Mutating a minibinder against a MaoC-like protein

The target is a MaoC-like domain-containing protein from Chloroflexota.

Target sequence: MVGKKLYYEDVQVGDELPRMVKHPTTRQLVKWAGASQDWNELHYDKDVAQKAGLPNVIVQGHLTSSFLAQLVTDWMGEDGFVKKFIVNWKRFHFPGEDIVCRGKVTAKRVEGNEHIVECDLWTENAQGEVYAPHKAIVVLPSKAQ

Starting binder sequence: RRRRRVRVKLEVYSKDDGKLKREPTFYAPDRNILAFLLVFFLFTPSDDDHFDLLWEMTVERED

A model of the two together, with the target as the first chain:
């Protein structure tokens, strides 16, 4: 119990990953723009966003994906390995609003010596509307010899 | 001590027609978070590819 290892045998299909709530601010979007050199005006210029038909600037899709990456890596622990990560953005979140990050185990299988767990991951707004359905394929350690 | 590397393959598809648009490959340190950050920083869309793209990132450990 002191050790924080998640083993393949500890996971069941249908398990929900511990949920994570993010609350990005416009300041955080500007920090992301600077760090990534993504100067798309939709992320920091409200006048441009409103002329494009949006009610506000939008949270970067990649920032949202980084929250989901954190969700899965916090859950799987240090000894896990994300083999595949599938990114899909249907809508973009707005700053100043909660982003609820959720995930669910959908499958398990053994391929050779790899013990694989598949997860659906997604973000929701406070009303439960899904914005960014993602998938992760994770390799976990096994208790078997 | 030799540092392990992973090979990261990114496949970017159009949702409208399913066609592969970009398929870069690069190497990163063998740390899950760094591989994700490299994808996000190096291939951040800056124009018209937000809603209509599906990204698949595959990570392979070096032999």
């Amino acid at each position: 119990m002191v050790g924080k290892k998640l083993y393949y045998e500890d996971v069941q299909v249908g398990d929900e990953l511990p949920r994570m709530v993010k609350h990005p601010t416009t300041r955080q979007l500007v920090k992301w723009a600077g760090a990534s050199q993504d100067w798309n005006e939709l992320h920091y210029d409200k006048d441009v966003a409103q002329k494009a038909g949006l009610p506000n600037v939008i949270v970067q899709g990649h920032l949202t994906s980084s929250f989901l990456a954190q969700l899965v890596t916090d859950w799987m622990g240090e000894d896990g390995f994300v083999k595949k990560f599938i990114v899909n953005w249907k809508r973009f979140h707005f700053p100043g609003e909660d982003i609820v990050c959720r995930g669910k185990v959908t499958a398990k299988r053994v391929e050779g010596n790899e013990h694989i767990v598949e997860c659906d991951l997604w973000t929701e707004n406070a009303q439960g509307e899904v914005y960014a359905p993602h998938k992760a394929i994770v390799v976990l350690p096994s208790k078997a010899q | 001590r030799r540092r392990r590397r992973v090979r990261v393959k990114l496949e970017v598809y159009s949702k409208d027609d399913g066609k592969l648009k970009r398929e870069p490959t690069f190497y990163a340190p063998d740390r899950n978070i760094l591989a994700f950050l490299l994808v996000f920083f190096l291939f951040t869309p800056s124009d018209d590819d937000h809603f209509d793209l599906l990204w698949e990132m595959t990570v392979e450990r070096e032999d």

All structures and binding outcomes here come from computation, and none has been measured.

Design 1. What do F36E, S46T and W55F do to the starting binder?

Prediction: Together they are harmless, and the start remains the running best. Binder helix residue F36 lies against target A69, V82 and F85, whereas glutamate finds no steady partner, and neither does T46. On the binder's third strand, F55 keeps the backbone hydrogen bond to target V87 but loses H62. The binder shifts, and its H50 and F51 reach target W89, perhaps compensating.

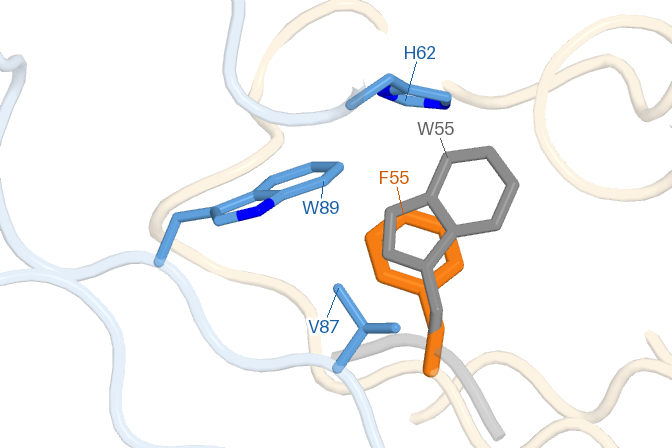
Binder mutation W55F beside target H62, V87 and W89, with the old side chain gray, the new one orange and target residues blue. These views use one predicted model apiece and draw its polar contacts as dashes; the description keeps to bonds found in a majority of the models.

Design 2. How does the binder respond to M57L and R61P, both on its third strand?

Prediction: Binding is about unchanged, so neither is kept. L57 retains the backbone hydrogen bond to target F85 without methionine's side-chain contact, and P61 gives up target F81. As the binder repositions, its N32 leaves target F81 and V82, while its R31 meets F81 and its I33 meets A69 and T73. These exchanges may cancel out.

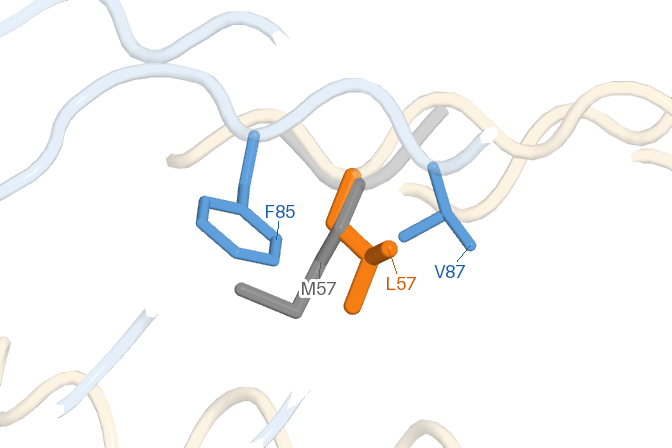
Binder mutation M57L with target F85 and V87.

Design 3. What happens with L37I and V59F?

Prediction: This is expected to be a stronger binder, and it becomes the running best. Binder helix position 37 has no lasting target contact either way. On the strand, V59 touches target F81 and forms a backbone hydrogen bond with K83. Phenylalanine keeps these and also rests against V82 and K83. The larger nonpolar surface is the likelier cause, although the mutations are not tested separately.

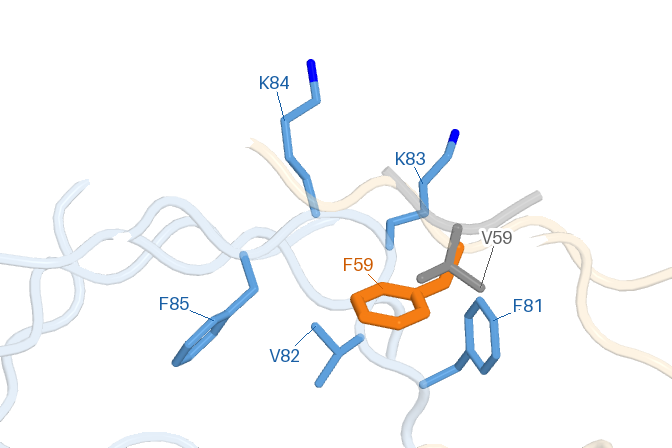
Binder mutation V59F with target F81, V82, K83, K84 and F85.

Design 4. How do F40L, F41Q and L54E compare with design 3?

Prediction: They bring a loss and are dropped. Binder helix residue F40 nestles among target W32, H62, S65, S66 and A69, and its neighbor F41 covers W32, A35 and S36. In the altered pose, L40 has no steady contact and Q41 turns to hydrogen bond with target H62. Binder E54 keeps target I86 but loses N88. A hydrogen bond seems a poor trade for the buried aromatic rings.

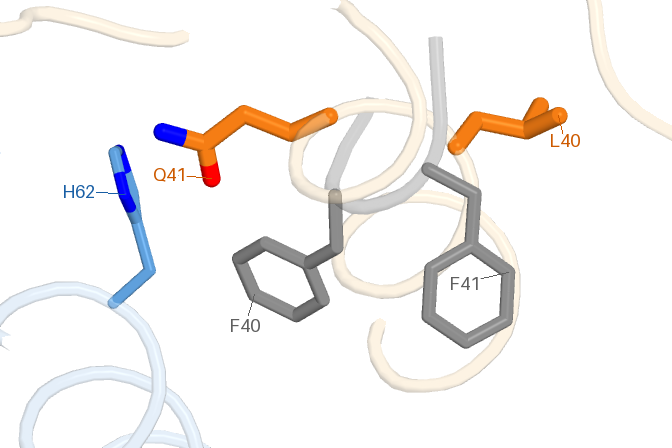
Binder mutations F40L and F41Q near target H62, with the old binder laid onto the new pose.

Design 5. What is the effect of R1M, I33A and M57L?

Prediction: The combination is harmful, and design 3 stays. Binder positions 1 and 33 have no steady target contact before or after, and L57 holds target F85 as methionine does. Binder F40 slips off target A69, but the contacts offer no clear explanation.

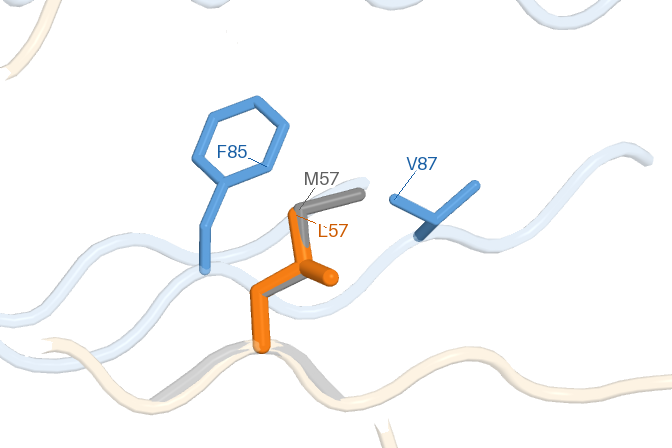
Binder mutation M57L alongside target F85 and V87.

Design 6. How does the binder fare with K15R, N32K and F51Q?

Prediction: It is expected to be a weaker binder and is set aside. R15 preserves the hydrogen bond to target N88. Binder N32 touches target F81 and V82 and bonds to the V82 backbone, whereas the longer lysine touches only T73. In the binder's loop, Q51 keeps target F92 but swaps phenylalanine's packing against K90 and R91 for a hydrogen bond to the K90 backbone. The pose moves, and either loss of packing could matter.

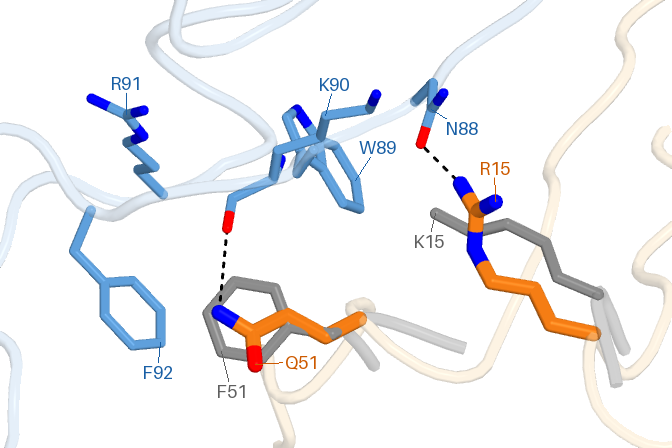
Binder mutations F51Q and K15R with target N88, W89, K90, R91 and F92.

Design 7. What comes of F36I, F51L and L54E?

Prediction: The result is a gain, and all three join the running best. Binder I36 keeps target A69 and F85 while releasing V82. L51 stays on target K90 and F92 and exchanges R91 for W89, while E54 retains only I86. Binder K15 also bonds to the target W89 backbone, and binder N32 and I33 reach target M76 and A69, respectively. Smaller nonpolar side chains may let the binder settle better, but no single mutation can be credited.

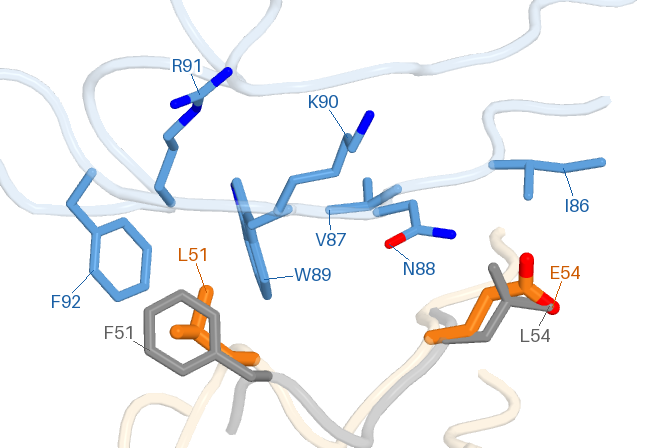
Binder mutations F51L and L54E with the target stretch from I86 to F92.

Design 8. What do H50V, W55I and M57L do to design 7?

Prediction: They are harmless, with no gain to carry forward. Binder V50 touches target W89 and F92 just as histidine does. I55 loses target H62 but keeps V87 and W89, and L57 stays on F85. The backbone hydrogen bonds at both strand positions survive, suggesting that strand pairing can work without tryptophan's bulk.

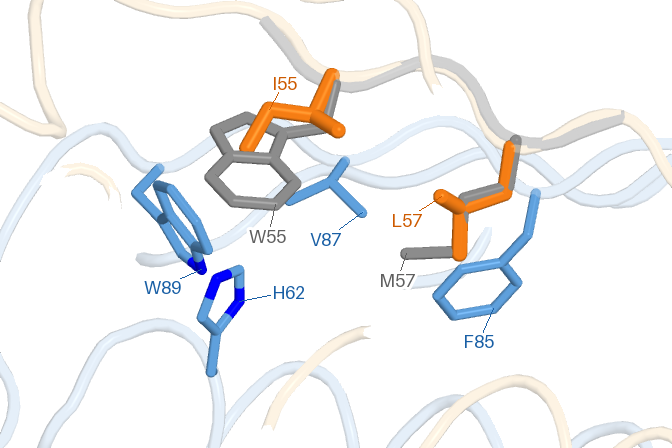
Binder mutations W55I and M57L with target H62, F85, V87 and W89.

Design 9. What if W55I and M57L come with F41Q?

Prediction: This set is harmful, leaving design 7 in place. The binder's strand contacts at 55 and 57 match those in design 8. Binder Q41 still meets target W32 and S36 but loses A35. Since the strand mutations were tolerated alongside H50V, suspicion falls on putting a polar amide where a ring covered a largely nonpolar patch.

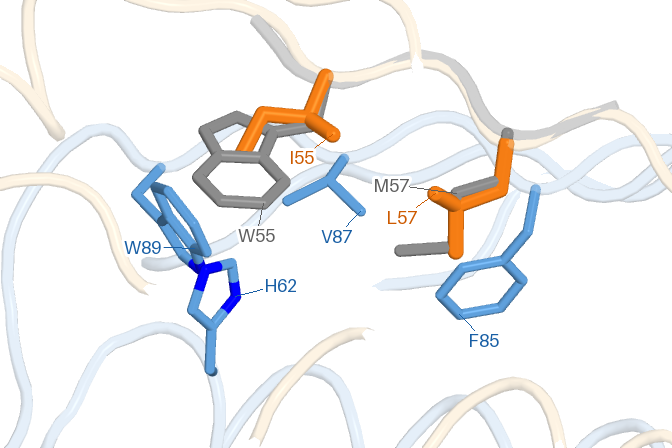
Binder mutations W55I and M57L near target H62, F85, V87 and W89.

Design 10. What follows from F40L, F41Q and W55I?

Prediction: A weaker binder is expected, and the mutations are discarded. Binder L40 keeps target H62 and S65, adding W32 and S66 but losing V87. Q41 again misses target A35, I55 misses H62, and binder F59 comes away from target V82. Removing three aromatic side chains at once may leave the interface less well filled.

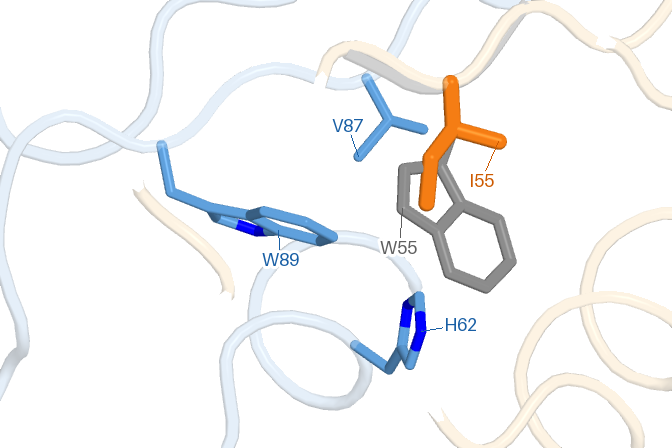
Binder mutation W55I with target H62, V87 and W89.

Design 11. Where do D30V, F41N and L51W leave the binder?

Prediction: The loss is large, and design 7 remains the running best. Binder loop residue D30 only grazes target F81, and valine makes no steady contact. The short, polar N41 reaches only target S36, abandoning W32 and A35. Despite its size, W51 touches only target F92, losing W89 and K90. Thinning two separate patches could account for the size of the drop.

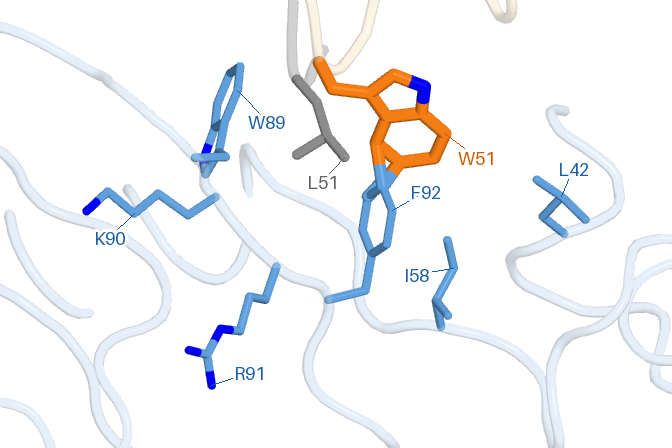
Binder mutation L51W with target L42, I58, W89, K90, R91 and F92.

Design 12. What is the outcome of N32P, F40L and W55I?

Prediction: Binding is about level with design 7, which stays. Binder P32 touches target M76 and V82 but loses F81 and, lacking a hydrogen bond donor, the bond to V82. L40 sits as in design 10, and I55 keeps target W89 and its backbone bond to V87. Binder I33 and I36 pick up target T73 and V82, respectively, possibly offsetting the losses. Binder F41 is intact here, unlike in design 10.

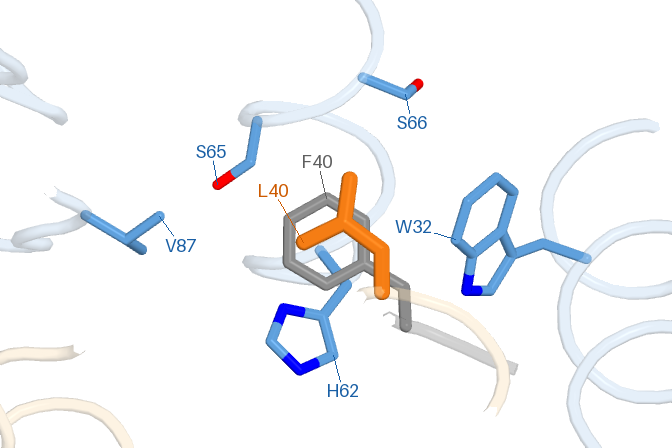
Binder mutation F40L with target W32, H62, S65, S66 and V87.

Design 13. What do I37V, F40P and L51A bring?

Prediction: They are harmful and are not adopted. Binder V37 makes firmer contact with target S66 and adds W32. P40 touches target W32 and H62 but loses S65 and V87, and a proline within a helix may strain its backbone. Binder A51 keeps only target F92, probably being too short to span W89 and K90.

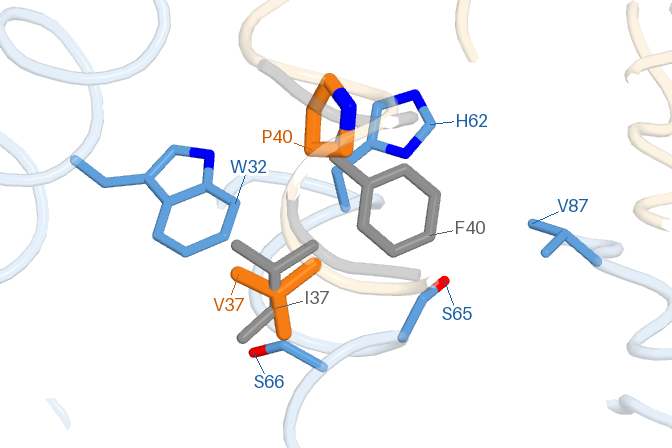
Binder mutations F40P and I37V with target W32, H62, S65, S66 and V87.

Design 14. How does the pair R1M and W55I perform?

Prediction: It gives a loss, so design 7 stands. Binder position 1 has no steady target contact with either residue. I55 gives up target H62 while holding V87 and W89, just as in the harmless design 8, so the contacts do not explain the difference. R1M also appeared in the weaker design 5, but is never tested alone.

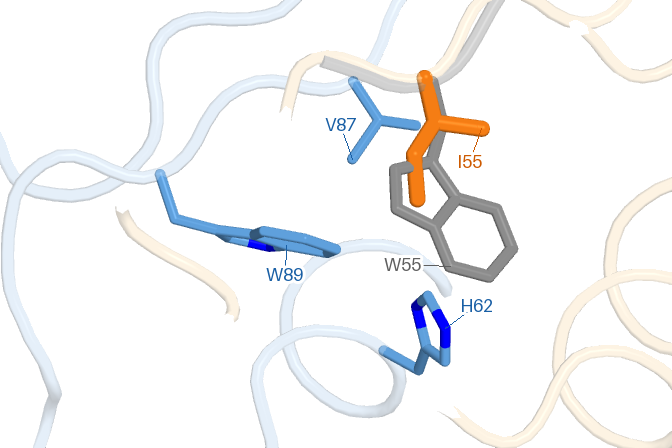
Binder mutation W55I next to target H62, V87 and W89.

Design 15. What about I33A with F41Q?

Prediction: This is expected to be a weaker binder, and neither mutation is kept. Shortening binder I33 trades target A69 for T73. Q41 keeps target W32, A35 and S36 and even adds a hydrogen bond to the S36 backbone. Touching the same residues may not be enough, since glutamine buries less nonpolar surface than phenylalanine, though I33A could share the blame.

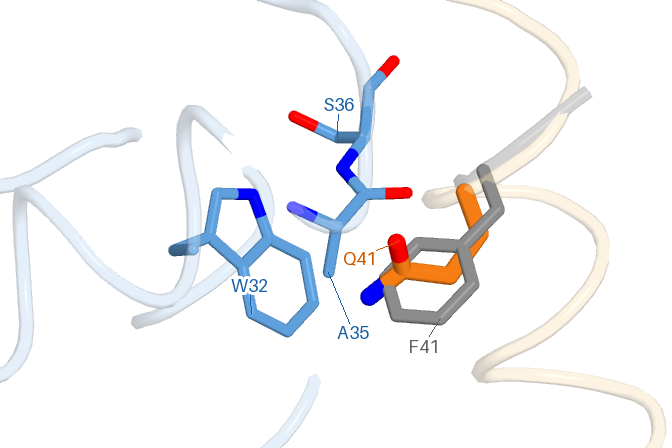
Binder mutation F41Q with target W32, A35 and S36.

Design 16. What results from combining N32P, W55I and M57L?

Prediction: The trio is helpful and becomes the running best. Binder P32 gives up target F81 and the hydrogen bond to V82, but lies against T73, M76 and V82, with binder I33 also reaching T73. I55 and L57 keep their backbone bonds to target V87 and F85 while making fewer side-chain contacts. In the binder's loop, T44 gains a backbone bond to target H62, H50 leaves target W89 and F92, and D48 comes near the like-charged target D38. Proline may suit this early helix position, but each mutation has also appeared without a gain, so the benefit may depend on the combination.

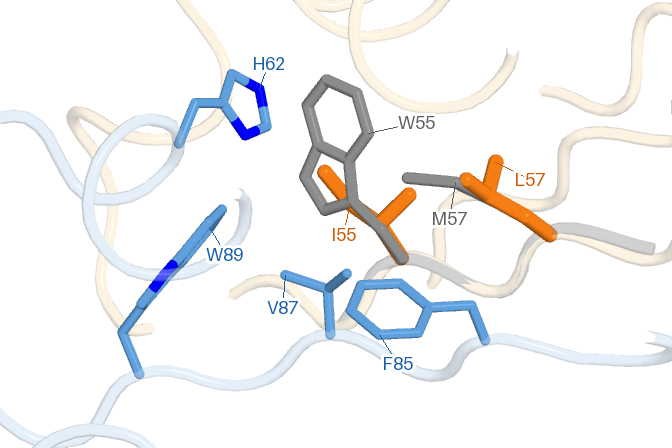
Binder mutations W55I and M57L beside target H62, F85, V87 and W89.

Design 17. What do F40L and T58H do to design 16?

Prediction: They produce a loss and are left out. Binder L40 keeps target H62 and S65 and adds S66, but loses W32 and V87. H58 rests on target K84 as threonine does. Binder P32 also parts from target T73 and V82. Leucine may fill this site less well, although design 12 tolerated it in other company.

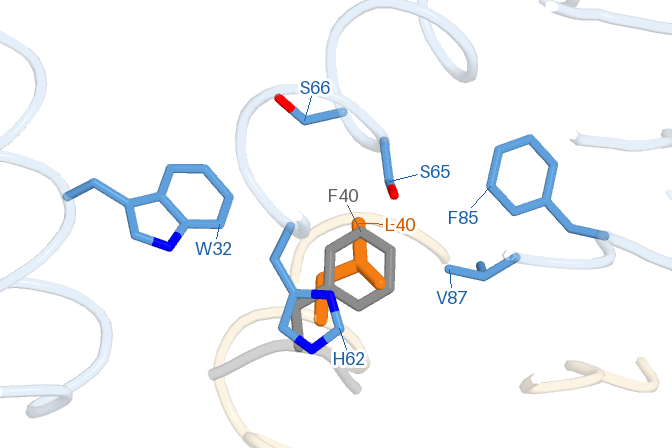
Binder mutation F40L with target W32, H62, S65, S66, F85 and V87.

The best overall is design 16, carrying N32P, F36I, L37I, F51L, L54E, W55I, M57L and V59F. It is expected to be a much stronger binder than the start, and its interface is modelled with confidence.

Final binder sequence: RRRRRVRVKLEVYSKDDGKLKREPTFYAPDRPILAIILVFFLFTPSDDDHLDLEIELTFERED

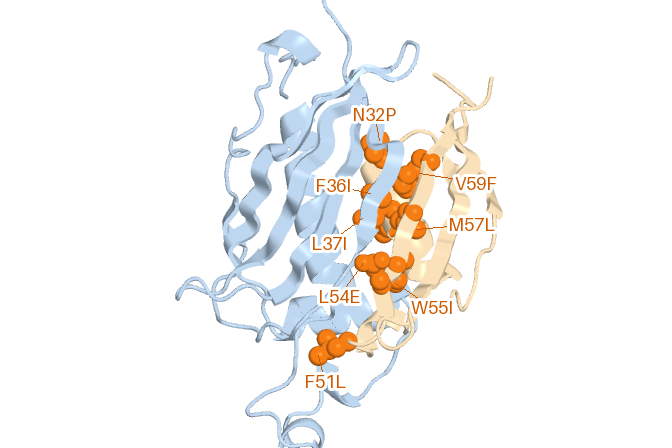
The whole final complex, with the target pale blue, the binder pale orange and side chains that differ from the start as orange spheres.

Against this target, the predictions favor a binder strand that pairs through backbone hydrogen bonds from positions 55, 57 and 59 to target V87, F85 and K83. Medium-sized nonpolar side chains suffice at binder 55 and 57, while phenylalanine at 59 covers target F81 and V82.

On the binder's helix, they favor phenylalanine at 41 against target W32, A35 and S36 and, less strictly, at 40 beside target H62 and S65. Proline at 32 and isoleucines at 33 and 36 suit the target surface around A69, T73, M76 and F85. In the binder's loops, leucine fits at 51 along target W89 to F92, with polar contacts from K15 to target N88 and from T44 to target H62.

The predictions argue most consistently against polar replacements at binder 41, since every design with one is modelled as weaker. Glutamine, alanine or tryptophan at 51, proline at 40, alanine at 33 and methionine at 1 also appear only in predicted losses. All came with other mutations, so these cautions remain inferences.